# Editing a minibinder against a Dyadobacter cAMP-binding domain

The target was a Dyadobacter cAMP-binding domain, of the kind found in CRP and in the regulatory subunits of cAMP-dependent protein kinases. The site spanned several helices, neighboring strands and loops, and the binder was a 65-residue helical protein.

Target sequence: MDKLLKELKRHILISENLVGSITLKTEKYHVKAKQKLLVPNVNQEHLLFVVSGIARNYYISDTREWTSRFFQPGDFVLSIDNFLFDLPCTEFIESCTPMEVIRTSKADYKQLFIDYPELNIVARNIADERLKANNDRMYSWRMLSAAERYDEFVRAYPNICKQVQIQHIASYLDISPYNLSRIRSMKL

Starting binder: MSEKFKKLFEVYLKLSRRLKNGRATRRQFVLFVRIKLLLFAMFVSDSEDDYEIADFLSEEYKRLR

Predicted starting complex, target first:
Amino acid sequence: MDKLLKELKRHILISENLVGSITLKTEKYHVKAKQKLLVPNVNQEHLLFVVSGIARNYYISDTREWTSRFFQPGDFVLSIDNFLFDLPCTEFIESCTPMEVIRTSKADYKQLFIDYPELNIVARNIADERLKANNDRMYSWRMLSAAERYDEFVRAYPNICKQVQIQHIASYLDISPYNLSRIRSMKL
Amino acid sequence: MSEKFKKLFEVYLKLSRRLKNGRATRRQFVLFVRIKLLLFAMFVSDSEDDYEIADFLSEEYKRLR
């Protein structure tokens, strides 16, 4: 709860009524490591907020996995397709470690945004942060070497580097697992 | 929903089908994710910068088609 409220306070002033409503409409939930939280064409019934642990968002196209992002403490886990647009989801979300999450049903999420429209400021700021992160990732691909991309990743996400399998990091950085393994061995 | 949103959403659906069918390139995958995030932002609230970015991404799709 404290991490969720801290994240919301980064964006808005939080009323006692909002705190009370969030407390009533949320619950703690434990996720095992390597658990599928979402697979294509399955409805996402709950918005998740990460308290501890790491998850990844990836796609499978033909025989290749394409990791689009990681989720770490302070992040919301949401399929934009299914949860917001009511479309079949196209993605996998899977825990990389054991996780503690706070979860909210889709119905309660919608009611919270009706009752507390200031939550739209939070949602917009998060969307803008994700856009910026994705733009920086594209720049990194075009302008930086594989070693430089890894260096930036380690500086930005040191806890992910310690806990996530190398092939998933390689997928995210657009580096072969072989080349990434070589780069990491030179820096140890 | 704005006309810019609807137009970009059509591009998104085309890319989604390519990804689902295993026909998306790496660059089309990256564009797909970027378009998805912009649609999320526009769905929450519009801004003038969103419309300029939406036009740019639609043109990028044509170049990668």
């Amino acid at each position: 709860m404290d991490k969720l409220l801290k994240e919301l306070k980064r964006h808005i002033l939080i009323s006692e009524n909002l705190v009370g409503s969030i407390t009533l409409k949320t619950e703690k939930y434990h996720v095992k490591a390597k658990q599928k939280l979402l697979v294509p064409n399955v409805n996402q019934e709950h918005l998740l907020f990460v308290v501890s642990g790491i998850a990844r968002n990836y796609y499978i196209s033909d025989t290749r996995e394409w990791t689009s992002r990681f989720f770490q403490p302070g992040d919301f886990v949401l399929s934009i397709d299914n949860f917001l647009f009511d479309l079949p989801c196209t993605e996998f979300i899977e825990s990389c470690t054991p996780m503690e999450v706070i979860r909210t049903s889709k119905a309660d999420y919608k009611q919270l945004f009706i009752d507390y429209p200031e939550l739209n400021i939070v949602a917009r700021n998060i969307a803008d942060e994700r856009l910026k992160a994705n733009n920086d990732r594209m720049y990194s691909w075009r302008m930086l070497s594989a070693a430089e991309r890894y260096d930036e990743f380690v500086r930005a996400y040191p806890n992910i580097c310690k806990q996530v399998q190398i092939q998933h990091i390689a997928s995210y950085l657009d580096i072969s697992p072989y080349n990434l393994s070589r780069i990491r061995s030179m820096k140890l | 929903m704005s006309e810019k949103f609807k137009k970009l959403f059509e591009v998104y659906l085309k890319l989604s089908r390519r990804l689902k069918n295993g026909r998306a390139t790496r660059r089309q995958f990256v564009l797909f994710v970027r378009i998805k995030l912009l649609l999320f932002a526009m769905f929450v609230s519009d801004s003038e910068d969103d419309y300029e970015i939406a036009d740019f991404l639609s043109e990028e799709y044509k170049r990668l088609r």

All structures and all changes in binding came from computation, and none was checked by experiment. Each round edited the incumbent, the best design up to that point. Edits always refer to the binder, and target residues are identified as such.

## Round 1: F5M and F40L

F5M with F40L was predicted to weaken binding. In helix 1, F5 had rested against target F85, whereas methionine found no steady partner. In helix 2, L40 still met target I80, L84 and A127, though it may have filled this nonpolar patch less fully than phenylalanine. Either edit could have been responsible, and both were dropped.

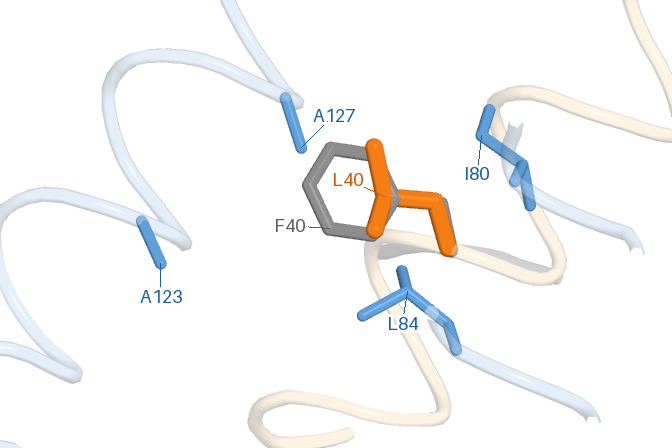
F40L beside target I80, L84, A123 and A127, with the old side chain gray, the new one orange and target residues blue. These views use one predicted model apiece and draw its polar contacts as dashes; the description keeps to bonds found in a majority of the models.

## Round 2: F9N and L39E

F9N and L39E brought a large predicted loss. F9 had covered target F85 and L87, and L39 had also leaned on target F85. The variant could not be placed reliably, so its contacts were unknown, but an amide and a carboxylate probably suited this greasy surface poorly. The starting design remained the incumbent.

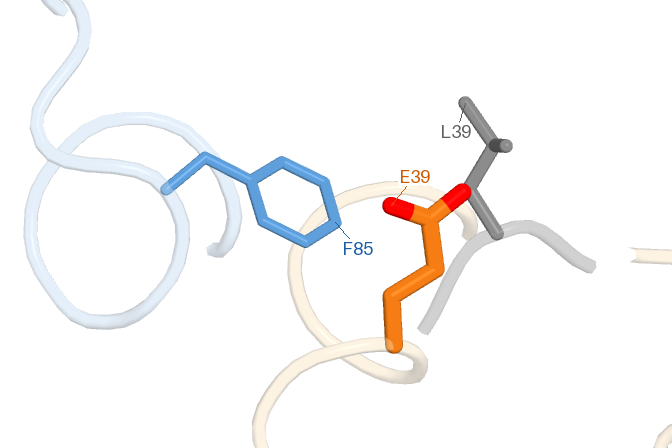
L39E near target F85, with the variant laid onto the incumbent's pose.

## Round 3: V33L and K36Q

V33L and K36Q, both in helix 2, were predicted to improve binding. V33 had only grazed target Y59, S68 and N134, while the longer leucine settled against target S68. Q36 gave up the lysine's salt bridges to target D81 and E91, but hydrogen-bonded to target Y59 and D81 and stayed against target I80. Better filling may have helped, as may a neutral amide that costs less to bury than a charge. Both edits were carried forward.

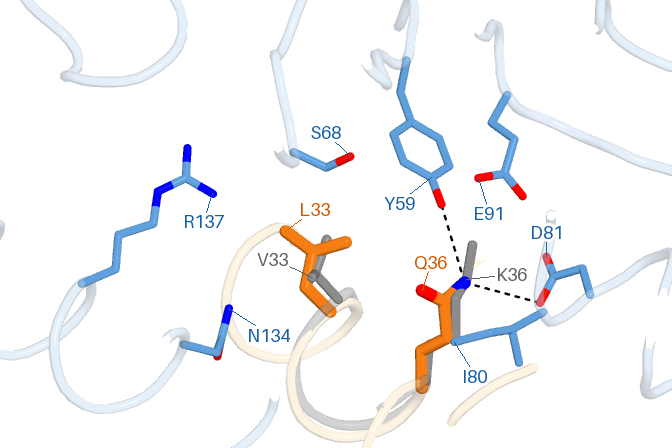
V33L and K36Q among target Y59, S68, I80, D81, E91 and N134.

## Round 4: V30M and S45N

The predicted effect of V30M with S45N was positive. In the incumbent, V30 had contacted target M138, whereas methionine spread across target R137, M138 and W141. Loop position 45 made the same backbone hydrogen bond to target R124 with either residue. The long, flexible methionine was therefore the likelier contributor, although it was never tested alone. This variant became the incumbent.

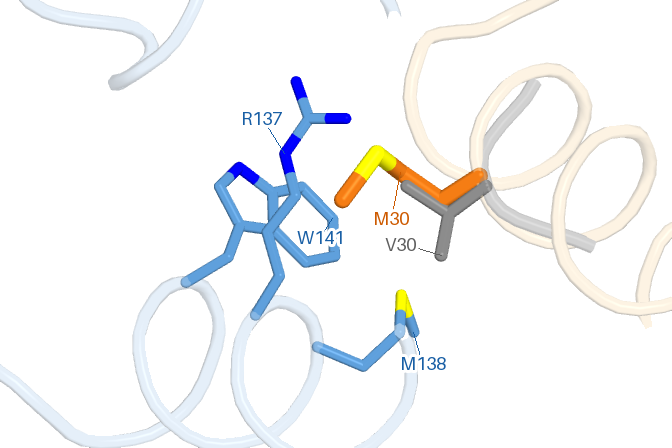
V30M beside target R137, M138 and W141.

## Round 5: R26K and A41M

With R26K and A41M, the design was expected to be a much weaker binder. Like arginine, K26 lay against target W141 and formed a salt bridge with target D174, but it lacked the hydrogen bond to the backbone of target S171. M41 reached beyond target R124 to A127, D128 and L131, while the binder's L37 and L38 lost contact with target N134 and L131, respectively. Charge alone may have been insufficient at 26, or bulk at 41 may have disturbed its neighbors. Neither edit was kept.

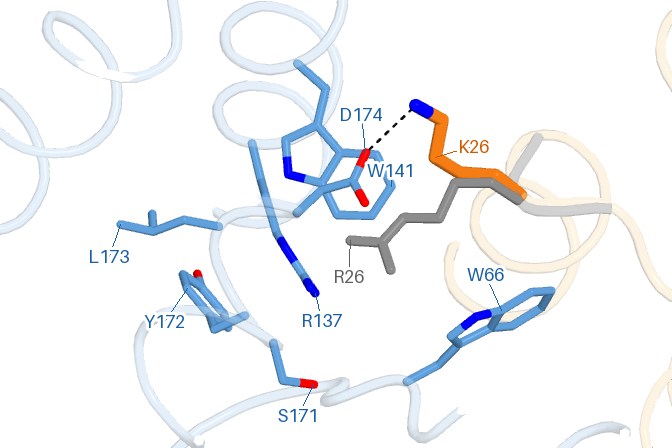
R26K among target W66, R137, W141, S171 and D174.

## Round 6: R26K and F29K

Pairing R26K with F29K was predicted to impair binding severely. K26 again missed the backbone of target S171. F29 had lain across target Y59, W66 and S68, of which lysine retained only W66, and the binder's L19 came away from target Y59 and S61. A charged chain was probably a poor substitute for a ring on this aromatic surface, though R26K could have shared the blame. The incumbent stood.

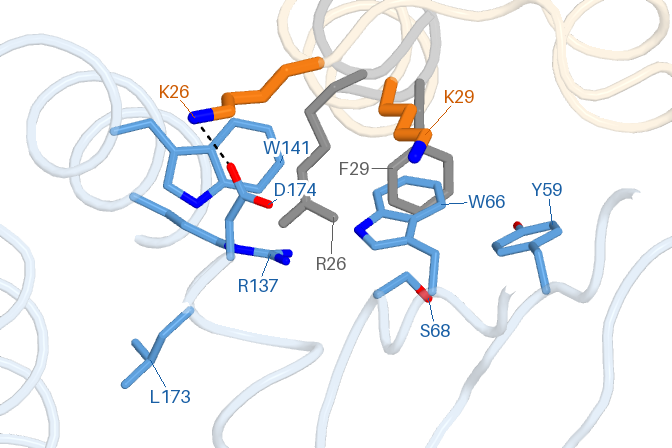
R26K and F29K with target Y59, W66, S68, W141 and D174.

## Round 7: F29K and V44A

F29K with V44A gave a large predicted loss and was discarded. No dependable model of the complex emerged. Besides removing the ring at 29, the pair shortened a valine that had fitted against target N120, A123 and R124, so packing may have suffered toward both ends of helix 2.

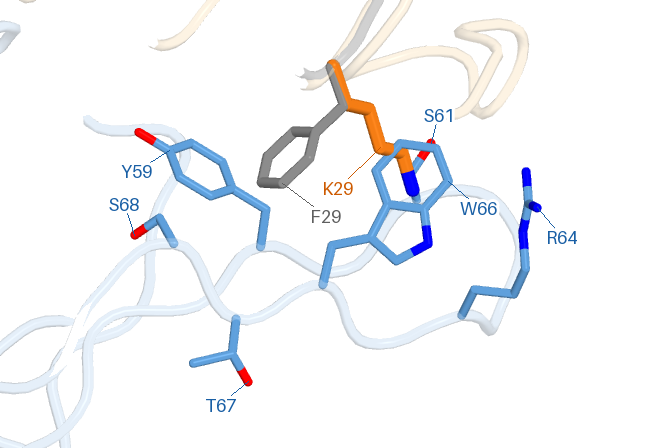
F29K near target Y59, W66 and S68, with the variant superimposed on the incumbent's pose.

## Round 8: L13K and F29K

For L13K with F29K, the predicted effect was strongly negative, and the incumbent stayed. The variant's placement was again uncertain. Because L13 had merely brushed target L87, suspicion fell on F29K, which was common to rounds 6 through 8 but always had a partner edit.

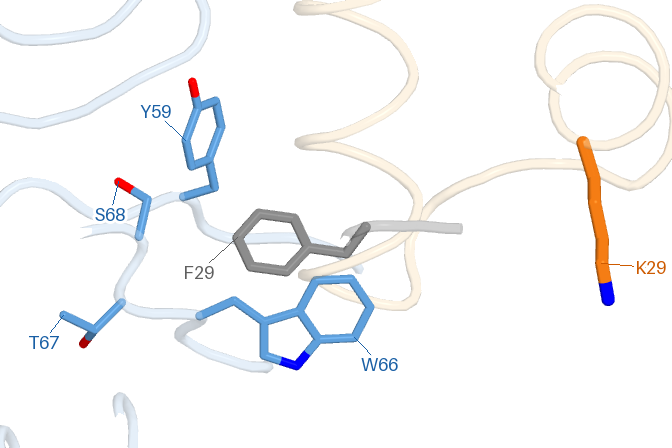
F29K overlaid on the incumbent's pose, beside target Y59, W66, T67 and S68.

## Round 9: L38V and A41E

L38V and A41E were predicted to weaken binding. The shorter V38 scarcely reached target L131, against which leucine had packed. E41 touched target A127 and L131, but lost the alanine's backbone hydrogen bond to target R124 and brought a negative charge near target D128. Repulsion and looser packing were both plausible causes. The pair was dropped.

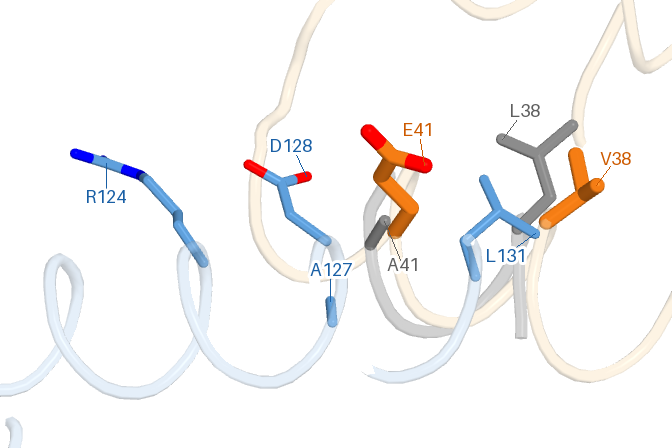
L38V and A41E facing target R124, A127, D128 and L131.

## Round 10: Y12R and L38E

A large predicted loss followed Y12R and L38E. Y12 had both packed against target D81 and hydrogen-bonded to it, and arginine replaced these contacts with a salt bridge. E38 still met target L131, but now set a charge beside a nonpolar side chain. The binder's F9 also left target F85. The new salt bridge apparently could not offset these changes, and the incumbent was retained.

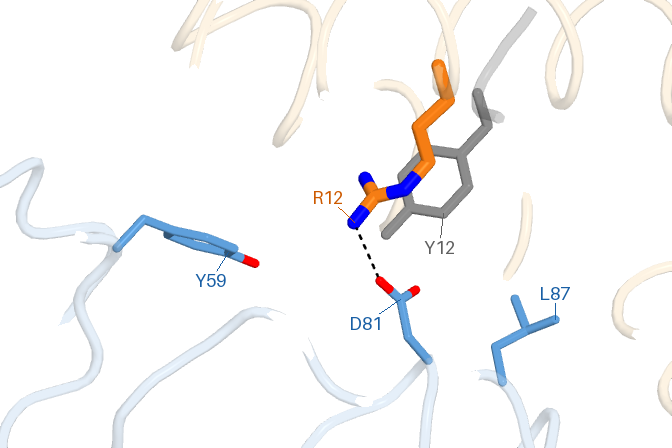
Y12R with target Y59, D81 and L87.

## Round 11: M30V and L33V

M30V and L33V, which restored two starting valines, were predicted to impair binding. V30 touched target M138 and W141 but not R137, and V33 made only glancing contact with target S68 and N134. Since Q36 and N45 were unchanged, this supported a benefit from longer side chains at 30, 33 or both. M30 and L33 stayed.

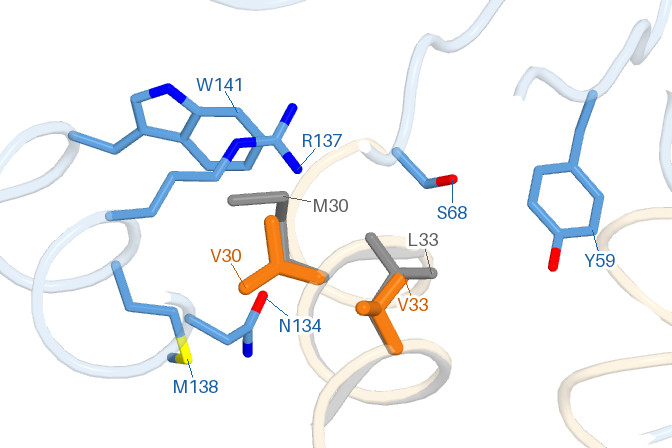
M30V and L33V near target S68, N134, R137, M138 and W141.

## Round 12: F9I and G22S

The variant carrying F9I and G22S was expected to be a far weaker binder. Isoleucine, although hydrophobic, did not maintain the ring's contacts with target F85 and L87. S22 added hydrogen bonds to target S61 and the backbone of target D62, residues that glycine had only skimmed, but the binder's L19 and A24 lost packing nearby. The missing ring or an altered loop could have outweighed the new bonds. Neither edit was adopted.

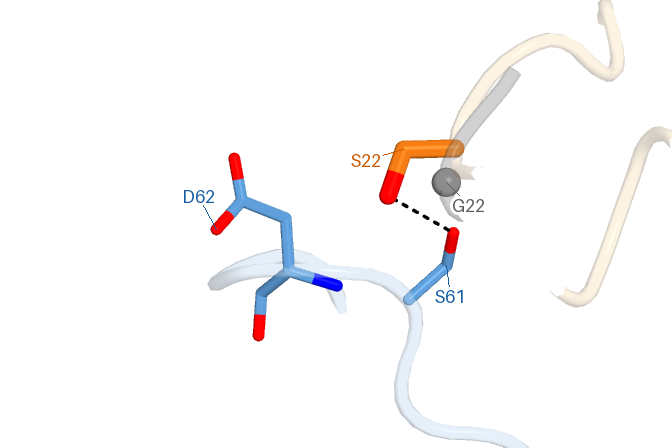
G22S beside target S61 and D62.

## Round 13: S47T and D50L

S47T with D50L had a negative predicted effect. T47 lost the serine's faint contact with target R124. In helix 3, L50 could not form the aspartate's salt bridge to that arginine and hardly reached target L131, from which the binder's L37 and L38 also withdrew. The missing charge pair was a likely cost, and the incumbent held.

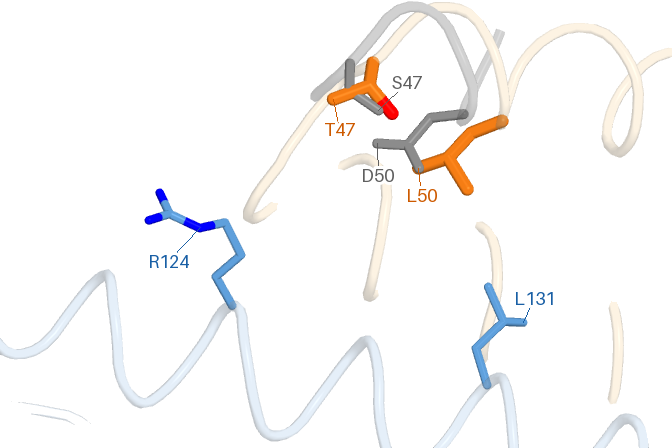
S47T and D50L near target R124 and L131.

## Round 14: A24I and D50Y

A24I and D50Y were predicted to weaken binding greatly and were set aside. The variant had no trustworthy pose to explain why. Isoleucine may have crowded the loop where A24 had met target W66, and tyrosine removed the charge that had paired with target R124.

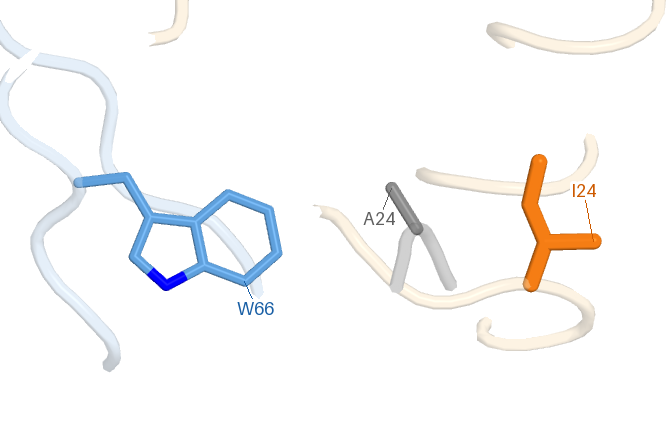
A24I beside target W66, with the variant placed on the incumbent's pose.

## Round 15: L19M and R34Y

L19M with R34Y produced a predicted loss. L19 had contacted target Y59, S61 and W66, with a backbone hydrogen bond to that serine, while methionine kept only target Y59. Y34 retained the arginine's contact with target M138 and added target L131. Hydrogen bonds to target D128 also appeared elsewhere, but these additions seemingly did not repay the losses along the strands. The incumbent was unchanged.

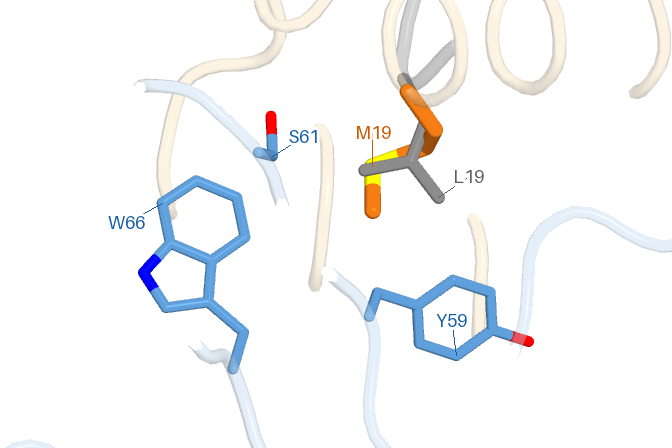
L19M against target Y59, S61 and W66.

## The design with V30M, V33L, K36Q and S45N

The best design overall came from round 4. It showed a large predicted gain over the start, and its interface was modelled with confidence.

Final binder: MSEKFKKLFEVYLKLSRRLKNGRATRRQFMLFLRIQLLLFAMFVNDSEDDYEIADFLSEEYKRLR

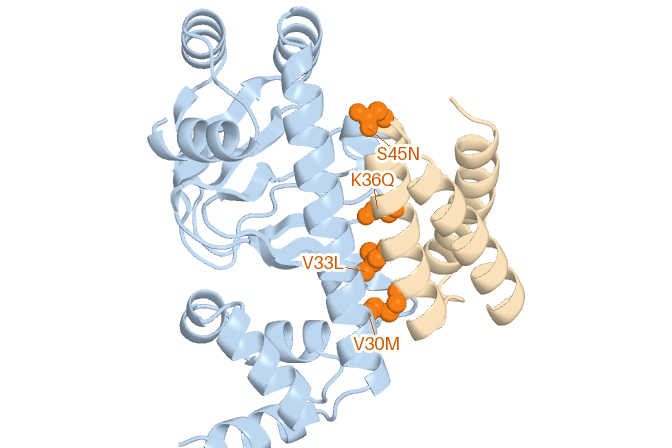
The final complex, with the target pale blue, the binder pale orange and side chains that differ from the start as orange spheres.

## What this target wants from a binder

Because edits came in pairs, preferences at single positions remained inferences. The predictions favored a largely hydrophobic helix 2 as the core of the interface: aromatic F29 on target Y59 and W66, aromatic F40 on target I80, L84 and A127, and leucines 37 and 38 on target L131. They preferred longer nonpolar chains at 30 and 33, a small residue at 41, and nonpolar cover for target F85 from F9 and L39.

Among polar contacts, the predictions favored arginine at 26 for target S171 and D174, tyrosine at 12 for target D81, glutamine at 36 for target Y59, and aspartate at 50 for target R124. They disfavored charges on nonpolar patches, an acid near target D128, and new hydrogen bonds gained at the expense of existing packing, such as that of L19 and A24 on the target's strands.